Engineer: The target is the molybdopterin synthase sulfur carrier subunit from Chloracidobacterium.

Target sequence: MTVSTRLDIAVFGQCRALIGQPTASVQVSVPTTAAAVLAAVCRQYPQLAPFEGSLLVAVNEEYARPDTPIRAGDDVAVFPPIAGG

Starting nanobody, numbered sequentially along the chain: EVQLVESGGGLVQPGGSLRLSCAASGFTIDKYSMSWVRQAPGKGLEWVAVILGIGDYIDYVDSVKGRFTISRDNAKKSLYLQMNSLRAEDTAVYYCARTDRLTGPFYGNFDVRGQGTLVTVSS

Backbone model:
């Protein structure tokens, strides 16, 4: 069974500039995947939608694959690939 | 035990430069995201810069971009903030911080924080 929760997601670089704030807050049902969270971020913050295919997701200080699981309490970030990526 | 100690603050004129240092003990800084935050007189904490544990990704608050540079030396367990073209509004106590969550600095939440070093920019 999944549980609906609000994730605060750190955003960096152009993502922060596009949405005008350092965090993205999205409602998701956990457990979920990095791809689903990224899709939810782009839905909530349409300024990011054109970049969805190129954005990176980090979970708990590691780069995520699209199927990387995300659970309540995980530390999630979204950022463009141009720096150190 | 885990500690962070800031140094390098002082009085400078507008347009001047300072380099802040943060000595870490009890952990290796390359595995953590590290931040500089500051508190101006009578104000709340403001995030200034971050260097991520992942890939050394770096970001800054817009007001310091192009003027400040965060860096770290993992062998010396040290974090640095090079501050150039200083302005009066940069006057603050500057803190080095380790975060266990990447959103923490934006809400003033840190795993470990130093005691701070005062930077005063005044004519």
């Amino acid at each position: 069974m999944t549980v609906s929760t609000r994730l605060d997601i750190a955003v960096f670089g152009q993502c922060r500039a596009l949405i005008g704030q350092p965090t993205a807050s999205v409602q998701v049902s956990v457990p979920t995947t990095a791809a689903a969270v990224l899709a939810a971020v782009c839905r909530q913050y349409p300024q990011l939608a054109p970049f969805e295919g190129s954005l990176l997701v980090a979970v708990n200080e590691e780069y995520a694959r699209p199927d990387t699981p995300i659970r309540a309490g995980d530390d999630v970030a979204v950022f463009p690939p141009i720096a150190g990526g | 035990e885990v500690q962070l100690v800031e140094s390098g603050g002082g009085l400078v004129q507008p347009g001047g430069s300072l380099r802040l240092s943060c000595a870490a003990s009890g952990f290796t800084i390359d595995k953590y995201s590290m931040s500089w935050v500051r508190q101006a007189p009578g104000k709340g904490l403001e995030w200034v810069a971050v260097i991520l544990g992942i890939g050394d990704y770096i970001d800054y608050v817009d007001s310091v971009k192009g003027r400040f540079t965060i860096s770290r030396d993992n062998a010396k367990k040290s974090l640095y903030l090079q501050m150039n073209s200083l302005r009066a509004e940069d006057t603050a106590v500057y803190y080095c911080a380790r975060t266990d969550r990447l959103t923490g600095p934006f809400y003033g939440n840190f795993d470990v924080r130093g005691q701070g070093t005062l930077v005063t920019v005044s004519s």

Analyst: All structures and binding effects here come from computation, not measurement.

Engineer: What does Val50Phe do in the binder's CDR2?

Analyst: It is predicted to bind worse. Val50 rests against target Phe12, and with phenylalanine there is no reliable pose. The larger ring probably lacks room.

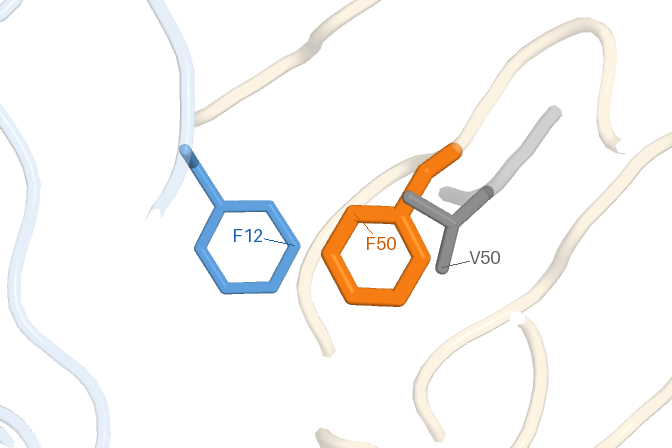
Val50Phe beside target Phe12, with the old side chain gray, the new one orange and the target blue. Dashes in these pictures mark polar contacts in a single prediction; only those that persist from model to model count as bonds in the text.

Engineer: What about Ser33Lys/Ile54Phe/Leu102Asn, across all three CDRs?

Analyst: That is predicted to be very damaging. In the baseline, Ser33 hydrogen-bonds to target Glu61, Ile54 lies against target Glu61, Glu62 and Tyr63, and Leu102 meets target Phe12 and Asp75. The variant cannot be placed confidently, and no single mutation can be blamed.

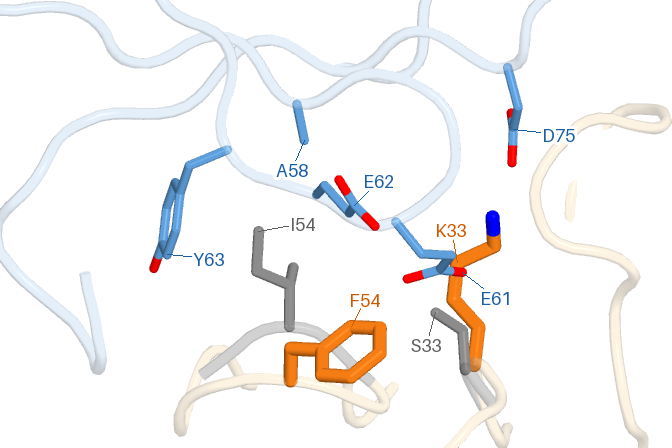
Ile54Phe and Ser33Lys overlaid on the baseline pose, near target Glu61, Glu62 and Tyr63.

Engineer: And Tyr57Phe in CDR2?

Analyst: It is predicted to bind better and becomes the baseline. The ring keeps target Phe12 and Phe79 and adds Pro80 and Ile82, although binder Tyr107 loses its hydrogen bond to target Asp8. Dropping the hydroxyl plausibly suits this nonpolar patch.

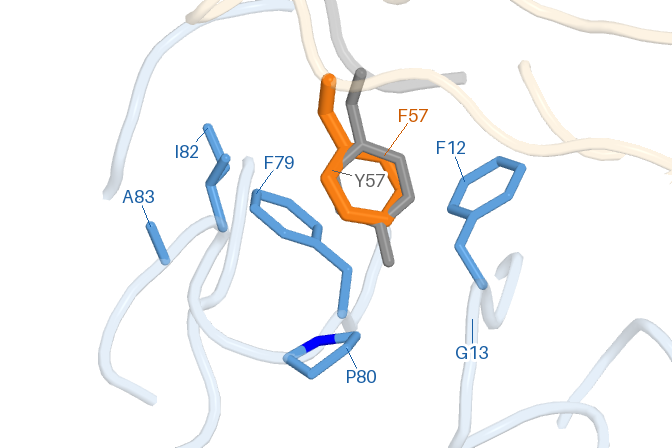
Tyr57Phe among target Phe12, Phe79, Pro80 and Ile82.

Engineer: How does Phe106Gln fare in CDR3?

Analyst: This mutation is predicted to be deleterious. Phe106 sits against target Phe12 and Pro22, while glutamine leaves the pose uncertain. A polar amide probably covers those rings poorly.

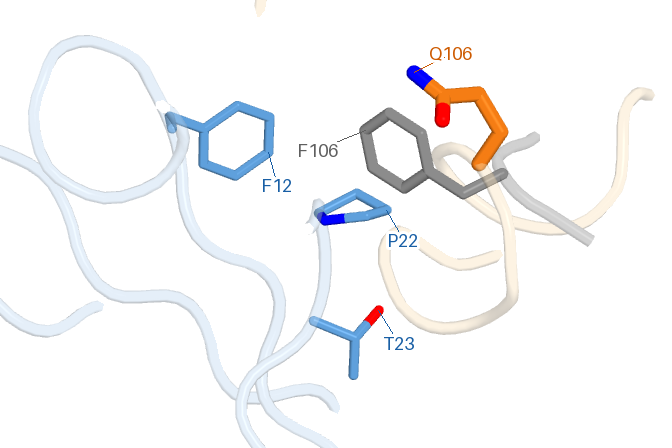
Phe106Gln near target Phe12, Pro22 and Thr23.

Engineer: What happens with Ile54Tyr in CDR2?

Analyst: Binding is predicted to be far worse, and no dependable pose emerges. A bulky ring may not fit where isoleucine meets target Glu61 through Tyr63.

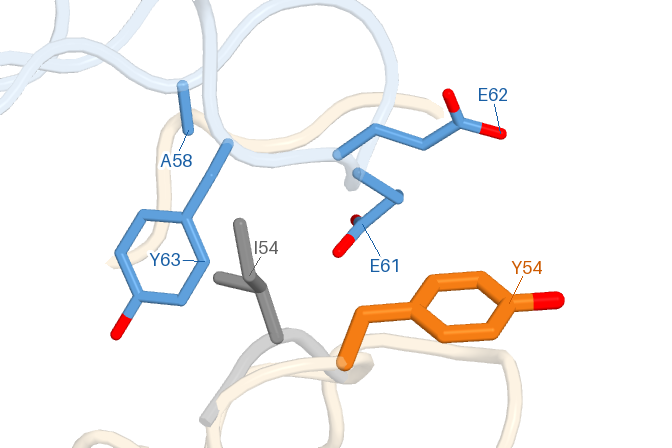
Ile54Tyr overlaid on the baseline pose, beside target Glu61, Glu62 and Tyr63.

Engineer: And Ile54Val?

Analyst: That is predicted to be beneficial and is carried forward. Valine keeps target Tyr63 and trades the glutamates for Phe79, which binder Leu52 now also reaches. A smaller side chain seems to let the loop settle against the aromatic surface.

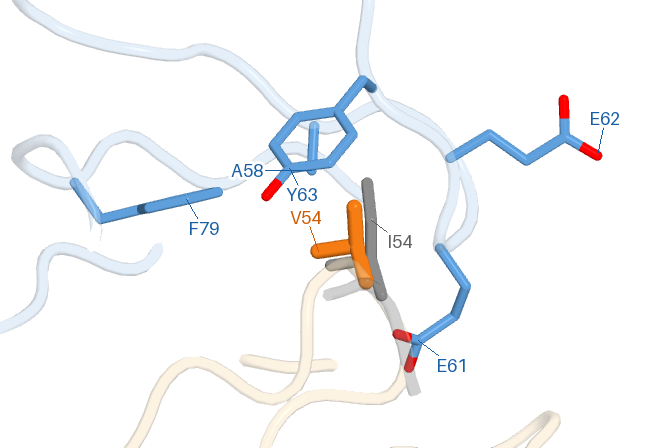
Ile54Val with target Glu61, Glu62, Tyr63 and Phe79.

Engineer: What does Thr103Leu do in CDR3?

Analyst: It is predicted to bind worse. Leucine retains target Ala10 and Thr23 and adds Asp8 and Pro22, so the contacts alone do not explain the loss.

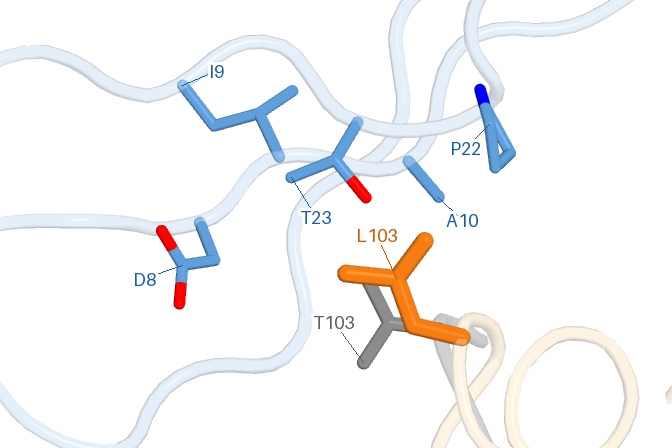
Thr103Leu near target Asp8, Ala10, Pro22 and Thr23.

Engineer: How about Tyr107Arg, in the same loop?

Analyst: The prediction is much worse binding. Tyr107 leans on target Thr23 and hydrogen-bonds to it, whereas arginine yields no trustworthy pose. Losing that support may unsettle this version of the loop.

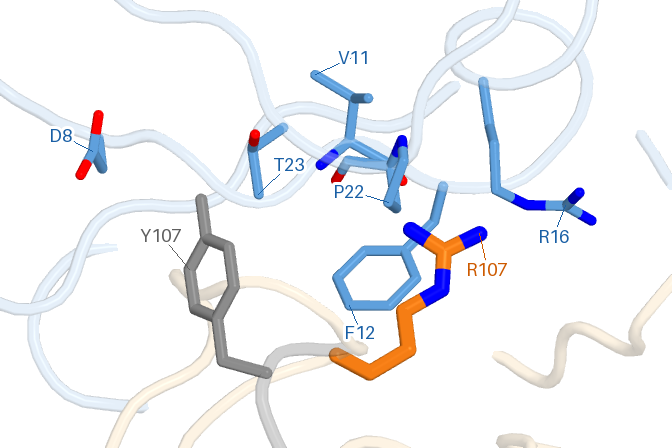
Tyr107Arg overlaid on the baseline pose, near target Asp8, Pro22 and Thr23.

Engineer: What comes of Ser33Asn/Leu102Phe/Thr103Leu?

Analyst: Together they are predicted to be strongly deleterious. In the baseline, Ser33 bonds to target Glu61, Leu102 touches target Asp75 and Ala77, and Thr103 meets target Ala10 and Thr23. The variant's placement is too uncertain to show which contacts suffer.

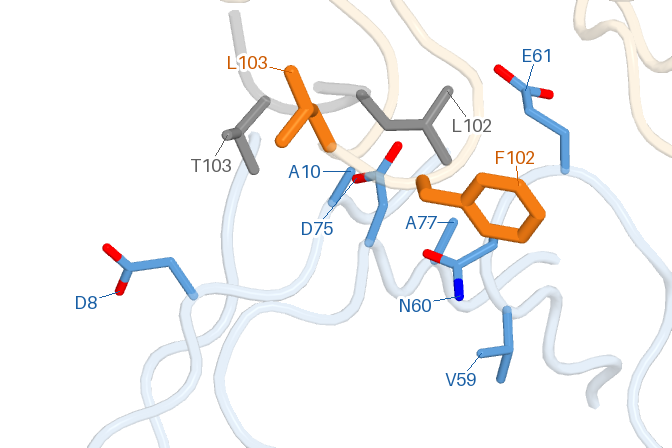
Leu102Phe and Thr103Leu overlaid on the baseline pose, near target Ala10, Asp75 and Ala77.

Engineer: And Ser33Asn alone, in CDR1?

Analyst: It too is predicted to bind far worse, with no reliable pose. The hydrogen bond to target Glu61 may need serine's short reach. This mutation could be enough to account for the previous result.

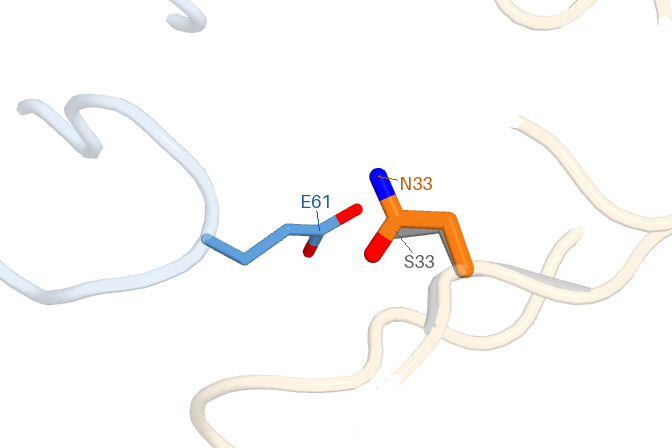
Ser33Asn overlaid on the baseline pose, beside target Glu61.

Engineer: What about Phe57Asn?

Analyst: That is predicted to be highly damaging. Phe57 spans target Phe12, Gly13, Phe79, Pro80 and Ile82. Asparagine leaves the pose unresolved, probably because a small polar group cannot replace that hydrophobic cover.

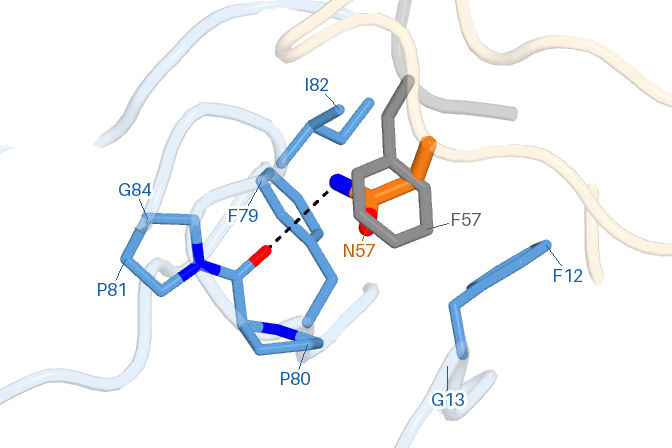
Phe57Asn among target Phe12, Gly13, Phe79, Pro80 and Ile82.

Engineer: How does Leu102Phe/Thr103Leu/Tyr107Arg fare?

Analyst: The combination is predicted to be advantageous and becomes the baseline. Phe102 keeps the backbone hydrogen bond to target Asp75 and the packing against Asp75 and Ala77, adding Ala10, Phe12, Ala58, Glu61 and Val76. Leu103 gains target Asp8 and Pro22, and Arg107 exchanges target Thr23 for a salt bridge to Asp8.

Thr103Leu and Tyr107Arg are each predicted to be damaging alone, so the three may work by reseating the loop together. No variant isolates Leu102Phe, so it cannot take the credit.

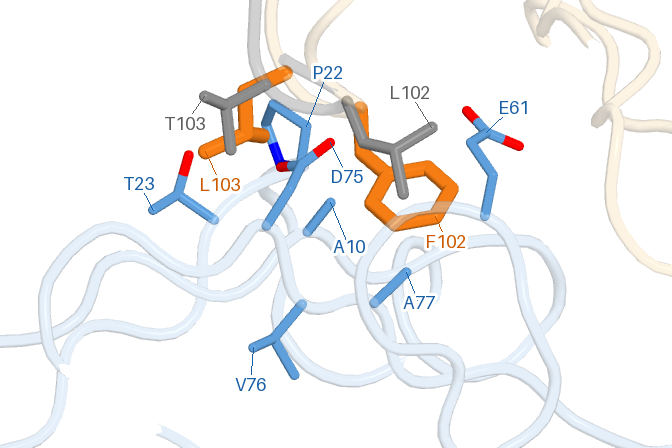
Leu102Phe and Thr103Leu with target Ala10, Pro22, Asp75, Val76 and Ala77.

Engineer: What does Gly53Arg do in CDR2?

Analyst: It is predicted to bind better and is kept. Glycine's backbone hydrogen bond to target Glu61 gives way to glancing contact with Glu61 and Glu62, and binder Leu52 loses target Phe79. Those contacts do not explain the gain, though attraction between arginine and the glutamates might.

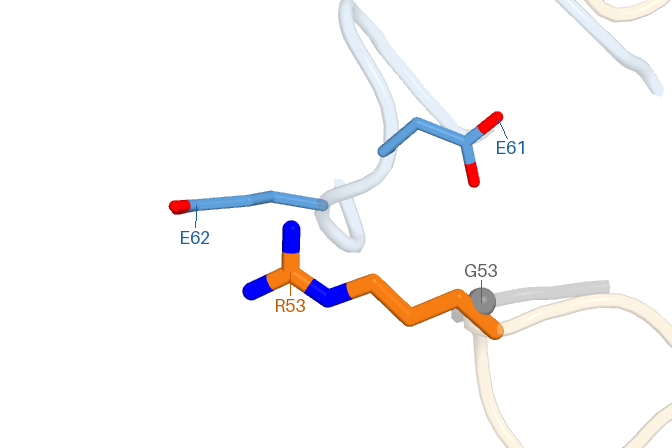
Gly53Arg beside target Glu61 and Glu62.

Engineer: And Arg53Trp?

Analyst: Much worse binding is predicted. Tryptophan lies against target Glu61, which arginine only grazes, but the positive charge is gone. Charge may matter more than packing beside this acidic pair.

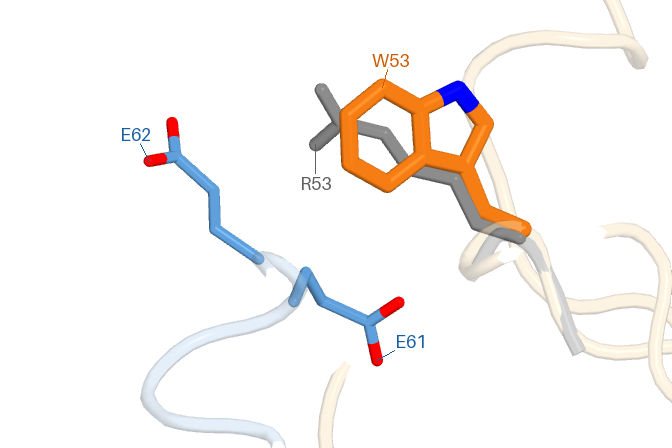
Arg53Trp beside target Glu61 and Glu62.

Engineer: What about Leu52Met/Phe57Tyr/Asp59Gln, all in CDR2?

Analyst: The set is predicted to be very deleterious, with no credible pose. All three original residues touch target Phe12, and Asp59 also hydrogen-bonds to the target's Gly13 backbone and forms a salt bridge with Arg16. Removing that charge and restoring the hydroxyl at 57 could both contribute.

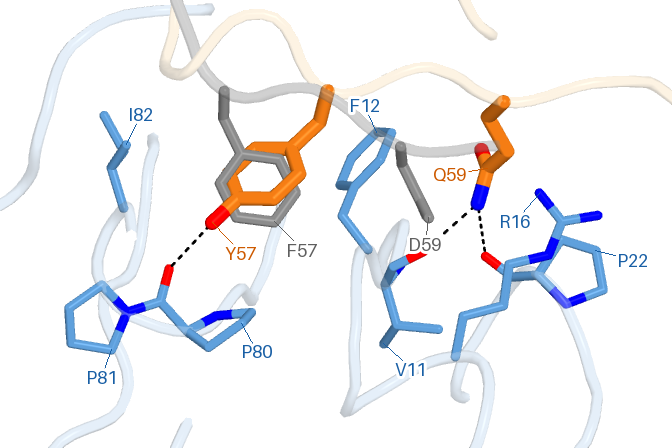
Phe57Tyr and Asp59Gln near target Phe12, Arg16, Pro80 and Ile82.

Engineer: How about Leu52Met/Asp59Thr/Arg101Lys?

Analyst: This variant is predicted to bind far worse, and its placement is uncertain. Besides changing the CDR2 residues facing target Phe12 and Arg16, it replaces CDR3's Arg101, which pairs with target Asp75 and hydrogen-bonds to the Gly73 backbone. Lysine keeps the charge but perhaps not the geometry, though the three effects cannot be separated.

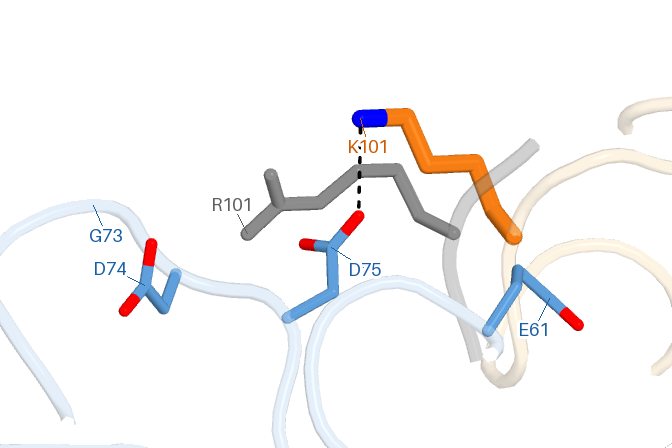
Arg101Lys near target Gly73, Asp74 and Asp75.

Engineer: What happens with Leu52Arg/Arg53Tyr/Phe57Glu?

Analyst: It is predicted to be severely damaging, with no convincing pose. Charges replace two hydrophobic residues on target Phe12, and the arginine near target Glu61 and Glu62 disappears. Any of these changes could be costly.

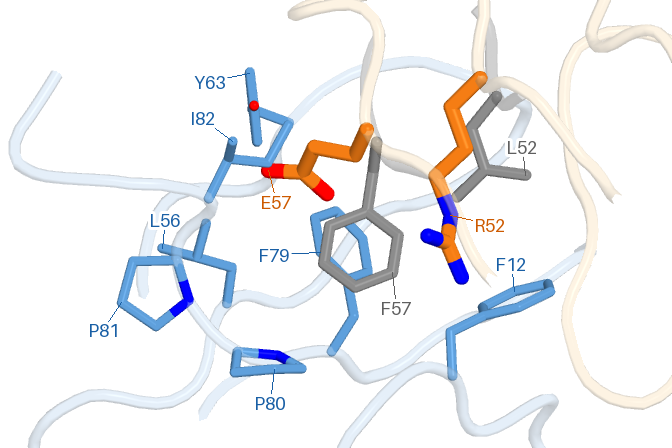
Phe57Glu and Leu52Arg overlaid on the baseline pose, near target Phe12, Tyr63 and Phe79.

Engineer: And Phe57Leu/Phe102Tyr/Phe106Met?

Analyst: Binding is predicted to be much worse. Leu57 loses target Gly13 and Pro80, and Met106 loses target Phe12 and Arg16, keeping only Pro22. Tyr102 gains a hydrogen bond to the target's Glu61 backbone but loses Ala58. Reduced aromatic packing is a plausible cause, though no mutation is isolated.

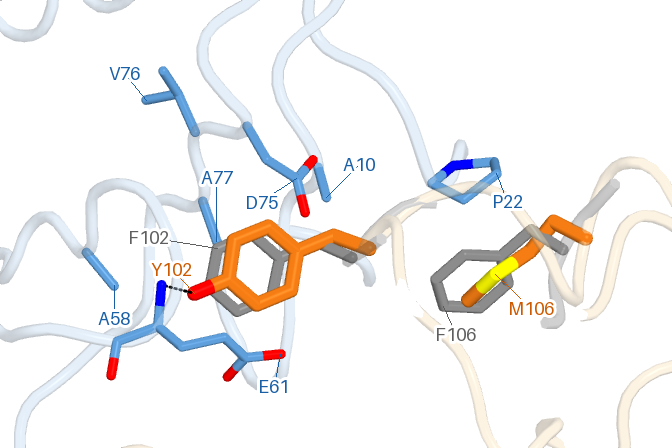
Phe102Tyr and Phe106Met with target Pro22, Ala58, Glu61 and Asp75.

Engineer: Which design is best overall?

Analyst: The one carrying Gly53Arg/Ile54Val/Tyr57Phe/Leu102Phe/Thr103Leu/Tyr107Arg. It is predicted to bind far better than the start, with a confidently modelled interface.

Final sequence: EVQLVESGGGLVQPGGSLRLSCAASGFTIDKYSMSWVRQAPGKGLEWVAVILRVGDFIDYVDSVKGRFTISRDNAKKSLYLQMNSLRAEDTAVYYCARTDRFLGPFRGNFDVRGQGTLVTVSS

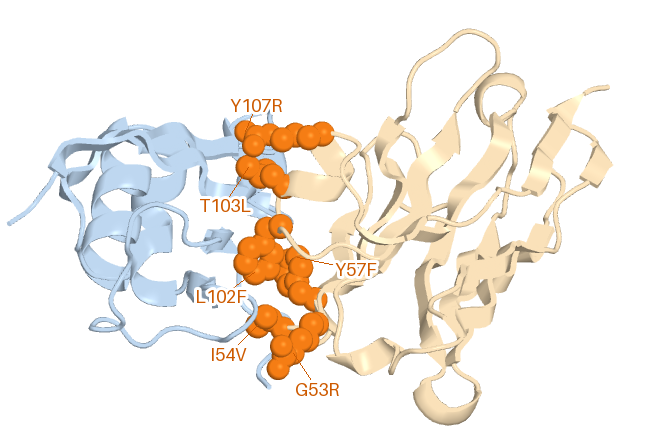
The final complex, with the target pale blue, the binder pale orange and the mutated side chains as orange spheres.

Engineer: What does this target want from a binder?

Analyst: The predictions favor hydrophobic cover around target Phe12 and Phe79, using phenylalanines at binder positions 57 and 106, compact valines at 50 and 54, and leucine at 52. In CDR3 they favor Phe102, Leu103 and Arg107 as a set, with the arginine reaching target Asp8.

Around that core, they favor matching polar groups: small Ser33 for target Glu61, positive Arg53 near target Glu61 and Glu62, and Arg101 for target Asp75. Binder Asp59 and framework Asp62 both pair with target Arg16.

They disfavor large rings at binder positions 50, 53 and 54, amide side chains at 33, 57 and 106, and either Thr103Leu or Tyr107Arg on its own.